The starting design was an 87-residue minibinder that laid three strands and a loop against pyridoxamine 5'-phosphate oxidase from Propionibacteriaceae. All structures and binding outcomes here were predicted by computation, and none was measured.

Target: MTSEPGQGVTYFSRLDADECWALLAEAEVGRVAWAHAGGILVIPANYRIHDRTIEFQTTEGGALSRLVEPTVVAFEVDEIDAETAMGWSVLIQGQSGPAAVDSDERVSWLDGERPVWVAITPGQISGRVVSGTKRGGK

Starting design: GILRMHPMVASRPARDRETGERYRQVRVRLIVQYRDKDGRIQVMLLRAEPPRRLPAGTTDAEVEAVAARIVAELAERARAKVEALLR

Structure prediction before any mutation:
């Protein structure tokens, strides 16, 4: 237990895998993170879930399109209220690669792009529900 | 006992995958901070599952009213769960 402060104390509980997947199914945007020659990239993507695999569509030549090559990635989704410092987060650690998804589910075909589908195969999934005291602006 | 409760409510337009019918989806979650019988601070998350479907023409005020009722239901479930854990 931390000392009694007016500063910031965070409490959390772990979410099990089923709870994590349920939260991911209800959200729309996650962040994909991976290492490359210039450092670590973190890029948001609209995603969907297919058989406990994360899938997202991107443009050719964009940073995310490189993930069709197998790459160790992290994928994170959260919803945290800044006023209360309460919310949840889910982390997937896994590997990227090409998705075997039919074009009928493409959203961006509307832009005349040739959408690239990427899949993230989870190795681990973990999550937390958090409750804390915001420590902004002091 | 229960120390804090925080509802998280979201709504968005949606479409039924099988029928194509438009509706408004309402998601309600409740985060509860409580002190257990050993004096430790614990946190739990409750969800109204599945998300509530409302007619596409439901107004924002009506959505808020539905969400408030669901929050009240989750809060009652939270109180019951915490009471059971403190036995």
């Amino acid at each position: 237990m931390t000392s009694e402060p007016g500063q910031g104390v965070t409490y959390f509980s772990r979410l099990d895998a089923d709870e994590c997947w349920a939260l991911l199914a209800e959200a729309e945007v996650g962040r994909v993170a991976w290492a490359h020659a210039g450092g670590i990239l973190v890029i948001p993507a609209n995603y969907r879930i297919h058989d406990r695999t994360i899938e997202f569509q991107t443009t050719e030549g964009g940073a995310l399109s490189r993930l069709v090559e197998p790459t160790v990635v992290a994928f994170e989704v959260d919803e945290i209220d800044a006023e209360t410092a309460m919310g949840w987060s889910v982390l997937i650690q896994g590997q990227s690669g090409p998705a075997a998804v039919d074009s009928d589910e493409r959203v961006s075909w509307l832009d005349g792009e040739r959408p690239v589908w990427v899949a993230i195969t989870p190795g681990q999934i973990s999550g937390r529900v958090v409750s804390g005291t915001k420590r902004g602006g002091k | 006992g229960i120390l804090r409760m925080h509802p998280m409510v979201a709504s968005r337009p949606a479409r039924d995958r099988e029928t194509g019918e438009r509706y408004r989806q309402v998601r309600v979650r409740l985060i509860v901070q409580y002190r257990d019988k050993d004096g430790r601070i614990q946190v739990m998350l409750l969800r109204a599952e599945p998300p509530r479907r409302l007619p596409a023409g439901t107004t924002d005020a009506e959505v808020e009213a539905v969400a408030a009722r669901i929050v009240a239901e989750l809060a009652e479930r939270a109180r019951a769960k915490v009471e059971a854990l403190l036995r």

On the binder's first strand, R4 hydrogen-bonded to the backbone of target T84 and G132, with H6 and M8 packed nearby. I31 on the second strand and I41, V43 and L45 on the third covered a largely nonpolar patch, including target Y11, M86, W88 and V129. Binder R12, R27, R29 and R47 formed salt bridges around target E26, E28 and E79. Swaps below are all in the binder, and each mutant was compared with the parent sequence, the best design up to then.

## Mutant 1

R4I+Q33E ranked lower. Isoleucine kept neither the arginine's hydrogen bonds to target T84 and G132 nor its packing on M86, and binder L45 left target W88. Glutamate still hydrogen-bonded to target S131, making position 4 the likelier cause.

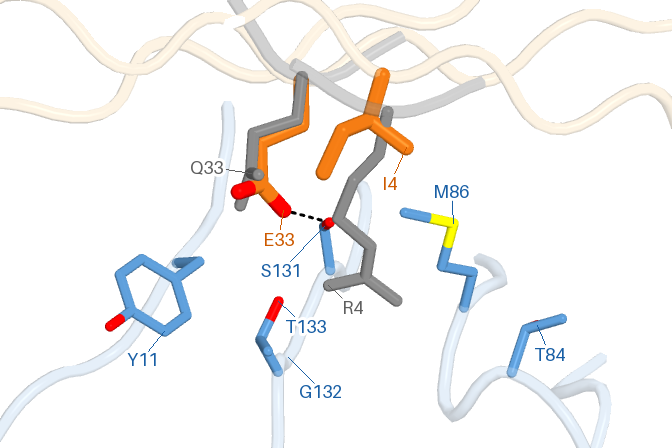
R4I+Q33E near target T84, M86, S131 and G132, with old side chains gray, new ones orange and target residues blue. Dashes in these pictures mark polar contacts in a single prediction; the text follows the consensus of the predictions, so the two can differ.

## Mutant 2

R4E+R47M was predicted to bind more weakly. Neither new residue held a steady contact, and the binder shifted. Glutamate cannot donate hydrogen bonds to the target backbone as arginine did, and methionine cannot form a salt bridge with target E26.

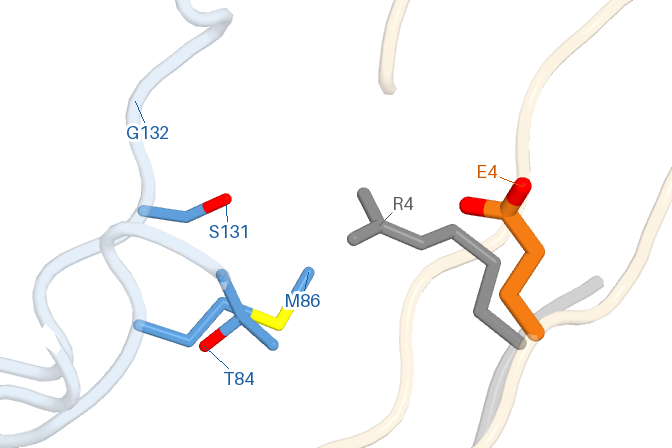
R4E beside target T84, M86 and G132.

## Mutant 3

R29F+V43Y ranked about level with the parent sequence. Phenylalanine stayed on target L23 but gave up the salt bridges to E26 and E79. Tyrosine added packing on target M86 and hydrogen bonds to S13 and S131, while binder R4 lost its contacts. Gains and losses may have cancelled.

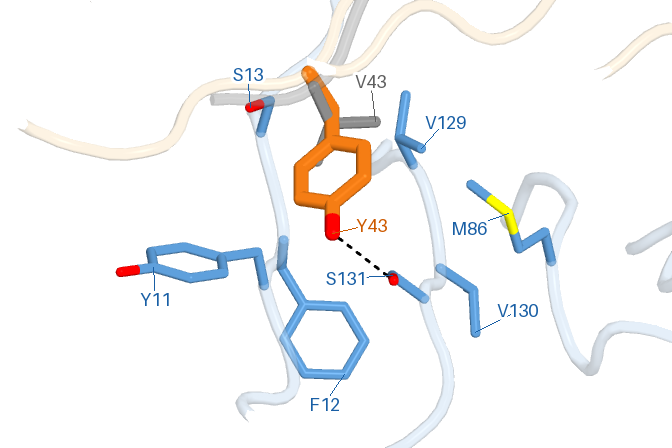
V43Y among target Y11, S13, M86, V129 and S131.

## Mutant 4

M8Y+I31L was expected to be a much weaker binder, and no reliable pose emerged. Both original residues had packed on target G87. A glycine lets neighbors come close, so a rigid ring or a differently branched chain may have fitted poorly.

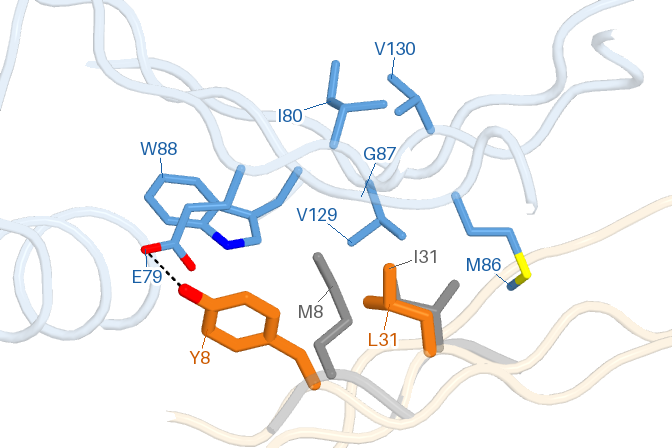
M8Y+I31L near target E79, M86, G87 and V129.

## Mutant 5

R29L+Q33A ranked far higher and became the parent sequence. Leucine kept the packing on target L23 without the salt bridges to E26 and E79, and alanine only grazed M86 and S131. Binder V43 gained target V130, while binder R12 lost its bridge to target E28. Compact nonpolar side chains may have let the sheet seat better, though neither swap was tested alone.

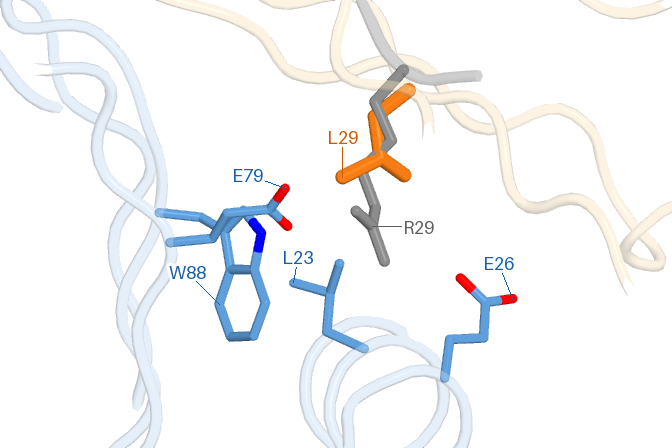
R29L near target L23, E26, E79 and W88.

## Mutant 6

With Q25N+V26L, the binder was predicted to bind more tightly, and both swaps were carried forward. Asparagine hydrogen-bonded to target E26 where glutamine had made no steady contact. Binder R12 also replaced R47 as the salt-bridge partner of that glutamate. Position 26 of the binder stayed off the target, so any effect there was presumably indirect.

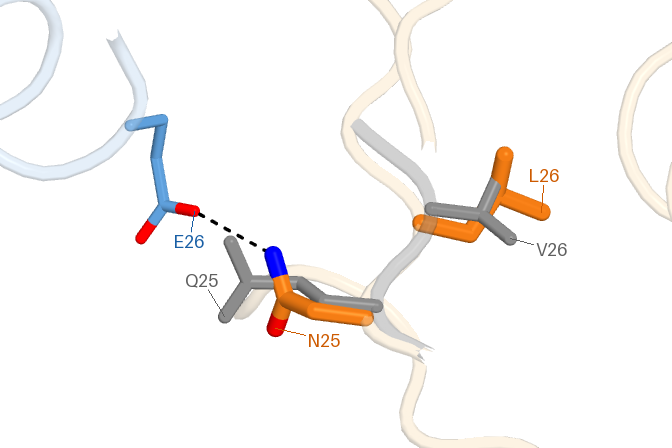
Q25N+V26L beside target E26.

## Mutant 7

I31M+I41Y ranked far lower. Methionine still packed on target M86, G87 and V129, and tyrosine kept target Y11 while adding a hydrogen bond to S131. These contacts do not explain the drop, although isoleucine's branched shape generally suits strands.

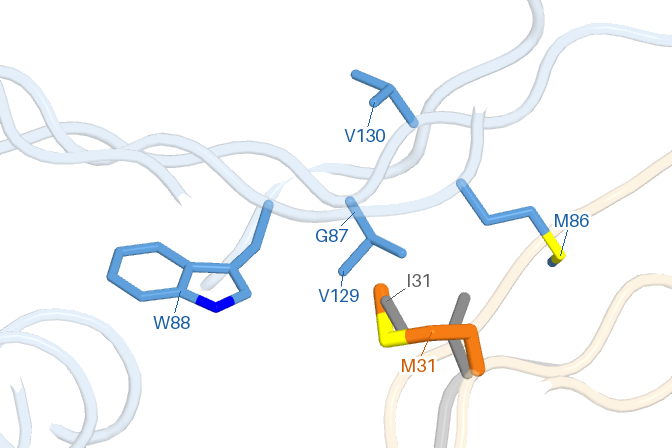
I31M against target M86, G87 and V129.

## Mutant 8

A14E+R35E was predicted to bind much more weakly, with no dependable placement. Neither position had touched the target steadily. The added negative charge may have been unwelcome near an acidic surface, or may have unsettled the binder's fold.

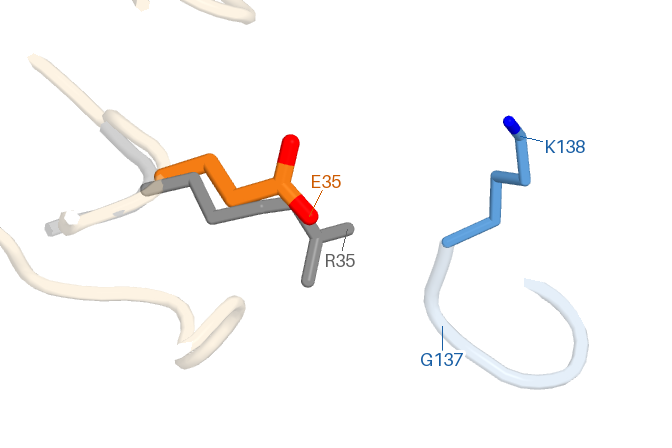
R35E, overlaid on the parent's pose, near target G137 and K138.

## Mutant 9

R4G+V32E ranked far lower and could not be placed with confidence. Glycine removed the side chain that had reached target T84, M86 and G132. Valine had only brushed target M86, but both swaps replaced residues with ones less suited to a strand.

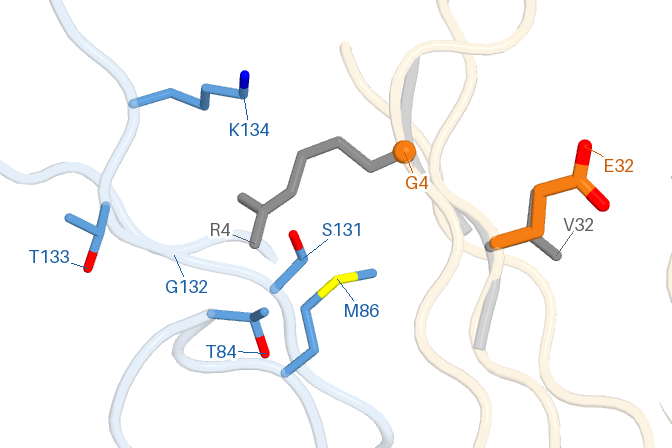
R4G+V32E, overlaid on the parent's pose, near target T84, M86 and G132.

## Mutant 10

A much weaker binder was expected from R4K+R27Y, which docked differently. Lysine paired with target D16 and E19, away from the arginine's backbone site. Tyrosine lay on target T84 and M86, whereas binder R27 had packed on target E26 and bridged to E79. Keeping a positive charge at position 4 did not preserve the pose in this pair.

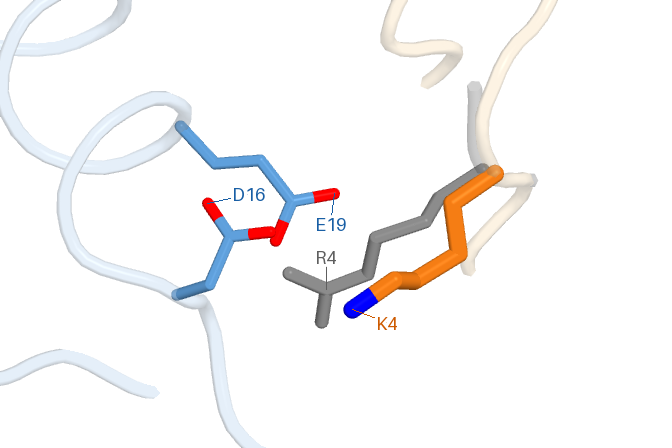
R4K near target D16 and E19, with the old binder overlaid on the new pose.

## Mutant 11

R4Y+R12A ranked much lower, and its pose was uncertain. The swaps removed arginines from both ends of the first strand, one bonded to target T84 and G132, the other resting on E26 and E28. Losing both probably left that strand poorly anchored.

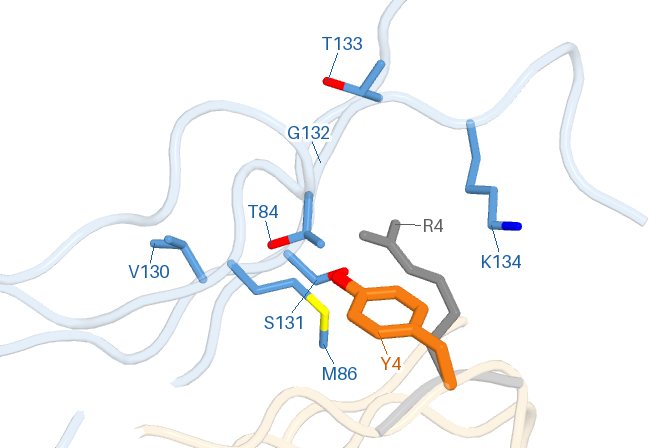
R4Y, overlaid on the parent's pose, near target T84, M86 and G132.

## Mutant 12

Far weaker binding was predicted for R35L+P51E, which had no trustworthy pose. The loop proline had packed on target E26, where a glutamate could be repelled. Binder R35 had no steady contact to lose, though its replacement may also have mattered.

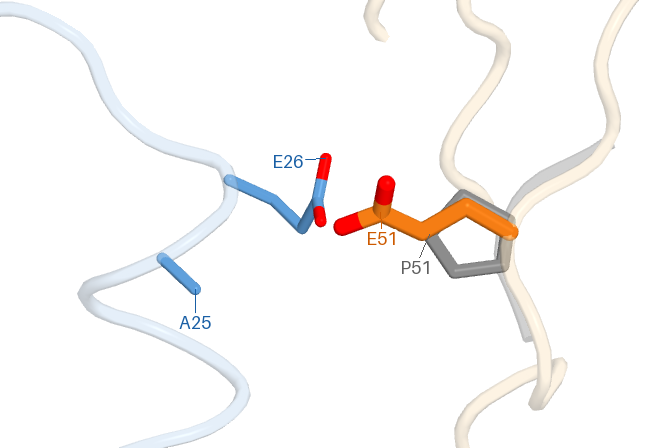
P51E, overlaid on the parent's pose, beside target A25 and E26.

## Mutant 13

I31F+P51H ranked far below the parent sequence. Phenylalanine kept the isoleucine's partners, but binder R4, H6 and M8 lost contacts with target T84, D81 and G87, respectively. The ring may have crowded the neighboring strand. Histidine, unlike proline, scarcely reached target E26.

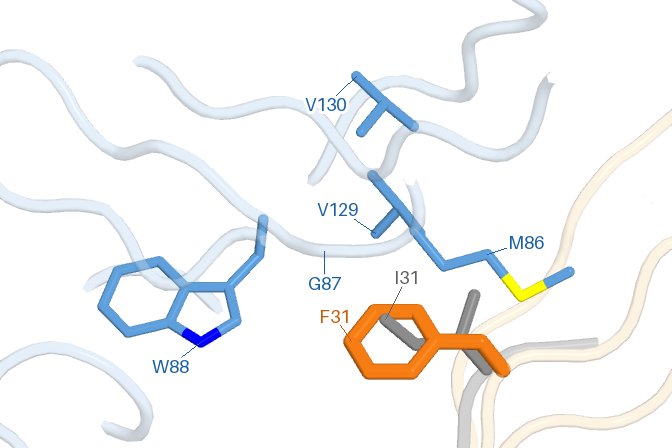
I31F against target M86, G87 and V129.

## Mutant 14

R12L+L45F was expected to be a far weaker binder and adopted another pose. Leucine at position 12 lay on target T84 and K134, without the salt bridge to E26. Phenylalanine kept only target L23 from the old L23, W88 and V129 pocket, which may be too tight for a ring.

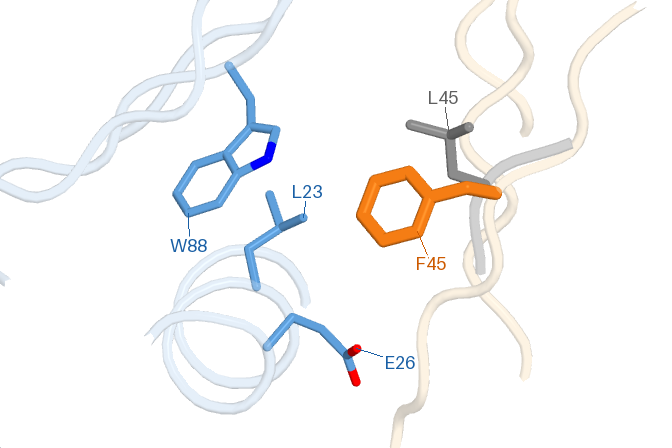
L45F near target L23, E26 and W88, with the old binder overlaid on the new pose.

## Mutant 15

I31F+I41W ranked lower. Both rings kept their predecessors' partners, with tryptophan on target Y11. Binder H6 traded packing on target D81 for a hydrogen bond, and binder L45 left target W88. As in mutant 13, binder M8 lost target G87, again suggesting crowding by phenylalanine.

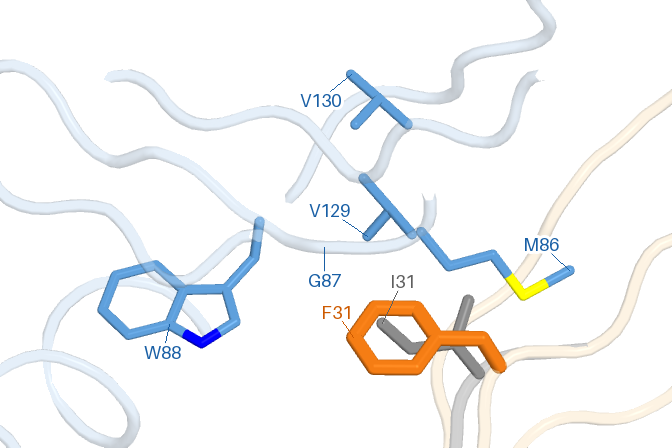
I31F beside target M86, G87, W88 and V129.

## Mutant 16

R4Y+R40Q was predicted to bind more weakly. Tyrosine packed on target M86 and hydrogen-bonded to S131, but missed the backbone of T84 and G132. Position 40 had no steady contact before or after. The milder drop than in mutant 11 suggests that R12A contributed there.

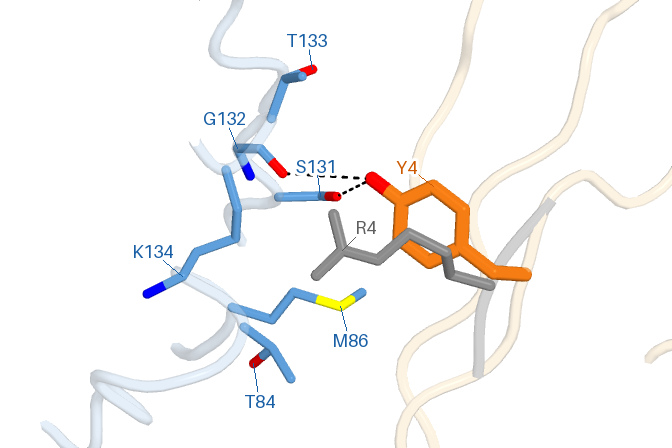
R4Y near target T84, M86, S131 and G132.

## Mutant 17

E49V+P51D ranked far lower, with no convincing pose. The original glutamate had only skimmed target A22. Aspartate, like the glutamate in mutant 12, replaced the proline lying on target E26 with a like charge, and may also have loosened the loop.

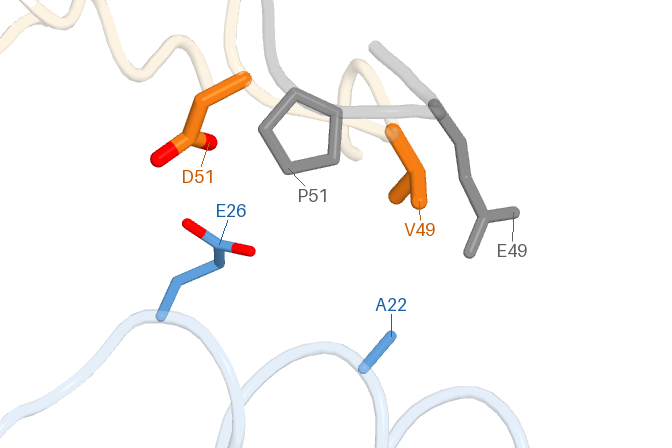
E49V+P51D near target A22 and E26.

## Mutant 18

R12N+P51L was predicted to bind far more weakly and sat in a different pose. Asparagine just reached target K134, and leucine made no lasting contact. Both original residues had engaged target E26, which suggests that this end of the interface helped set the orientation.

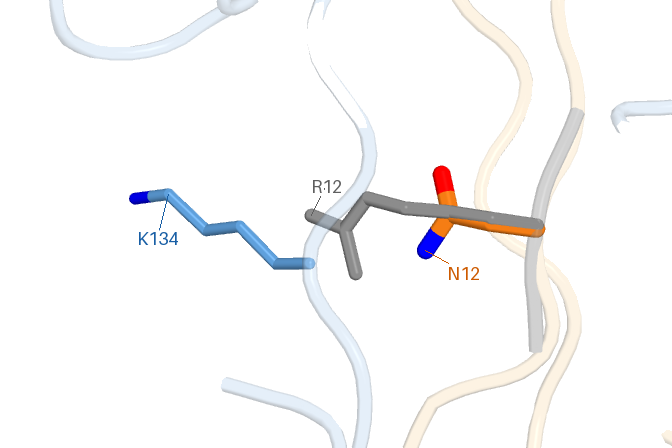
R12N near target K134, with the old binder overlaid on the new pose.

## Mutant 19

R17Q+R35F ranked much lower. Neither position contacted the target steadily before or after, yet the binder shifted and its R4 lost the hydrogen bond to target T84. Direct contacts explain little here, and lost positive charge or an altered fold are only possibilities.

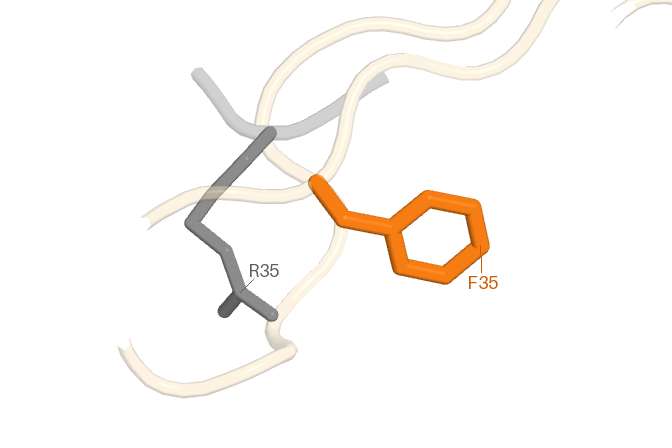
R35F, with the old binder overlaid on the new pose and no target residue close enough to draw.

## The final design

The best design was mutant 6, carrying Q25N+V26L+R29L+Q33A. It ranked far higher than the start, and its predicted interface was confident.

Final design: GILRMHPMVASRPARDRETGERYRNLRVLLIVAYRDKDGRIQVMLLRAEPPRRLPAGTTDAEVEAVAARIVAELAERARAKVEALLR

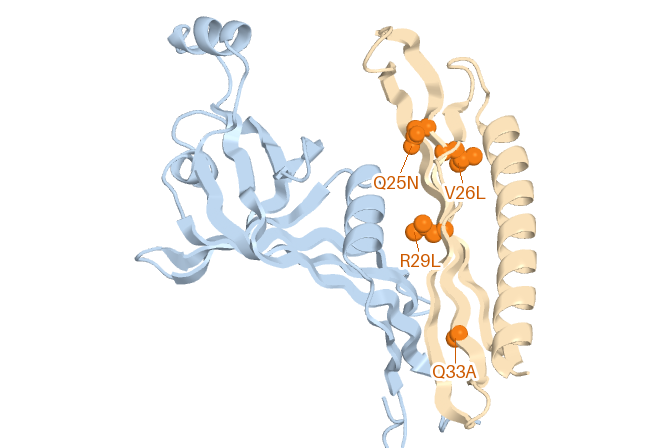
The final complex, with the target pale blue, the binder pale orange and the side chains that differ from the start as orange spheres.

## What this target wants

The predictions favored a sheet with compact nonpolar side chains at its center: binder L29 on target L23, I31 on M86, G87 and V129, and L45 on L23, W88 and V129. Binder I41 and V43 covered target Y11, H6 and M8 packed alongside the center, and position 33 needed no more than alanine.

At the edges, they favored arginine at binder position 4 for the backbone of target T84 and G132, although mutant 3 lost those bonds without ranking lower. Target E26 was best served by binder R12, N25, R27 and P51, with R27 also bridging to target E79. More salt bridges were not always better, since the largest gain came as several were removed.

The predictions argued against replacing binder R4, R12, I31 or P51, especially with a ring at 31 or an acid at 51. Every mutant lacking binder R35 also ranked far lower, despite its having no steady contact. All swaps came in pairs, so each preference for a single position remains an inference.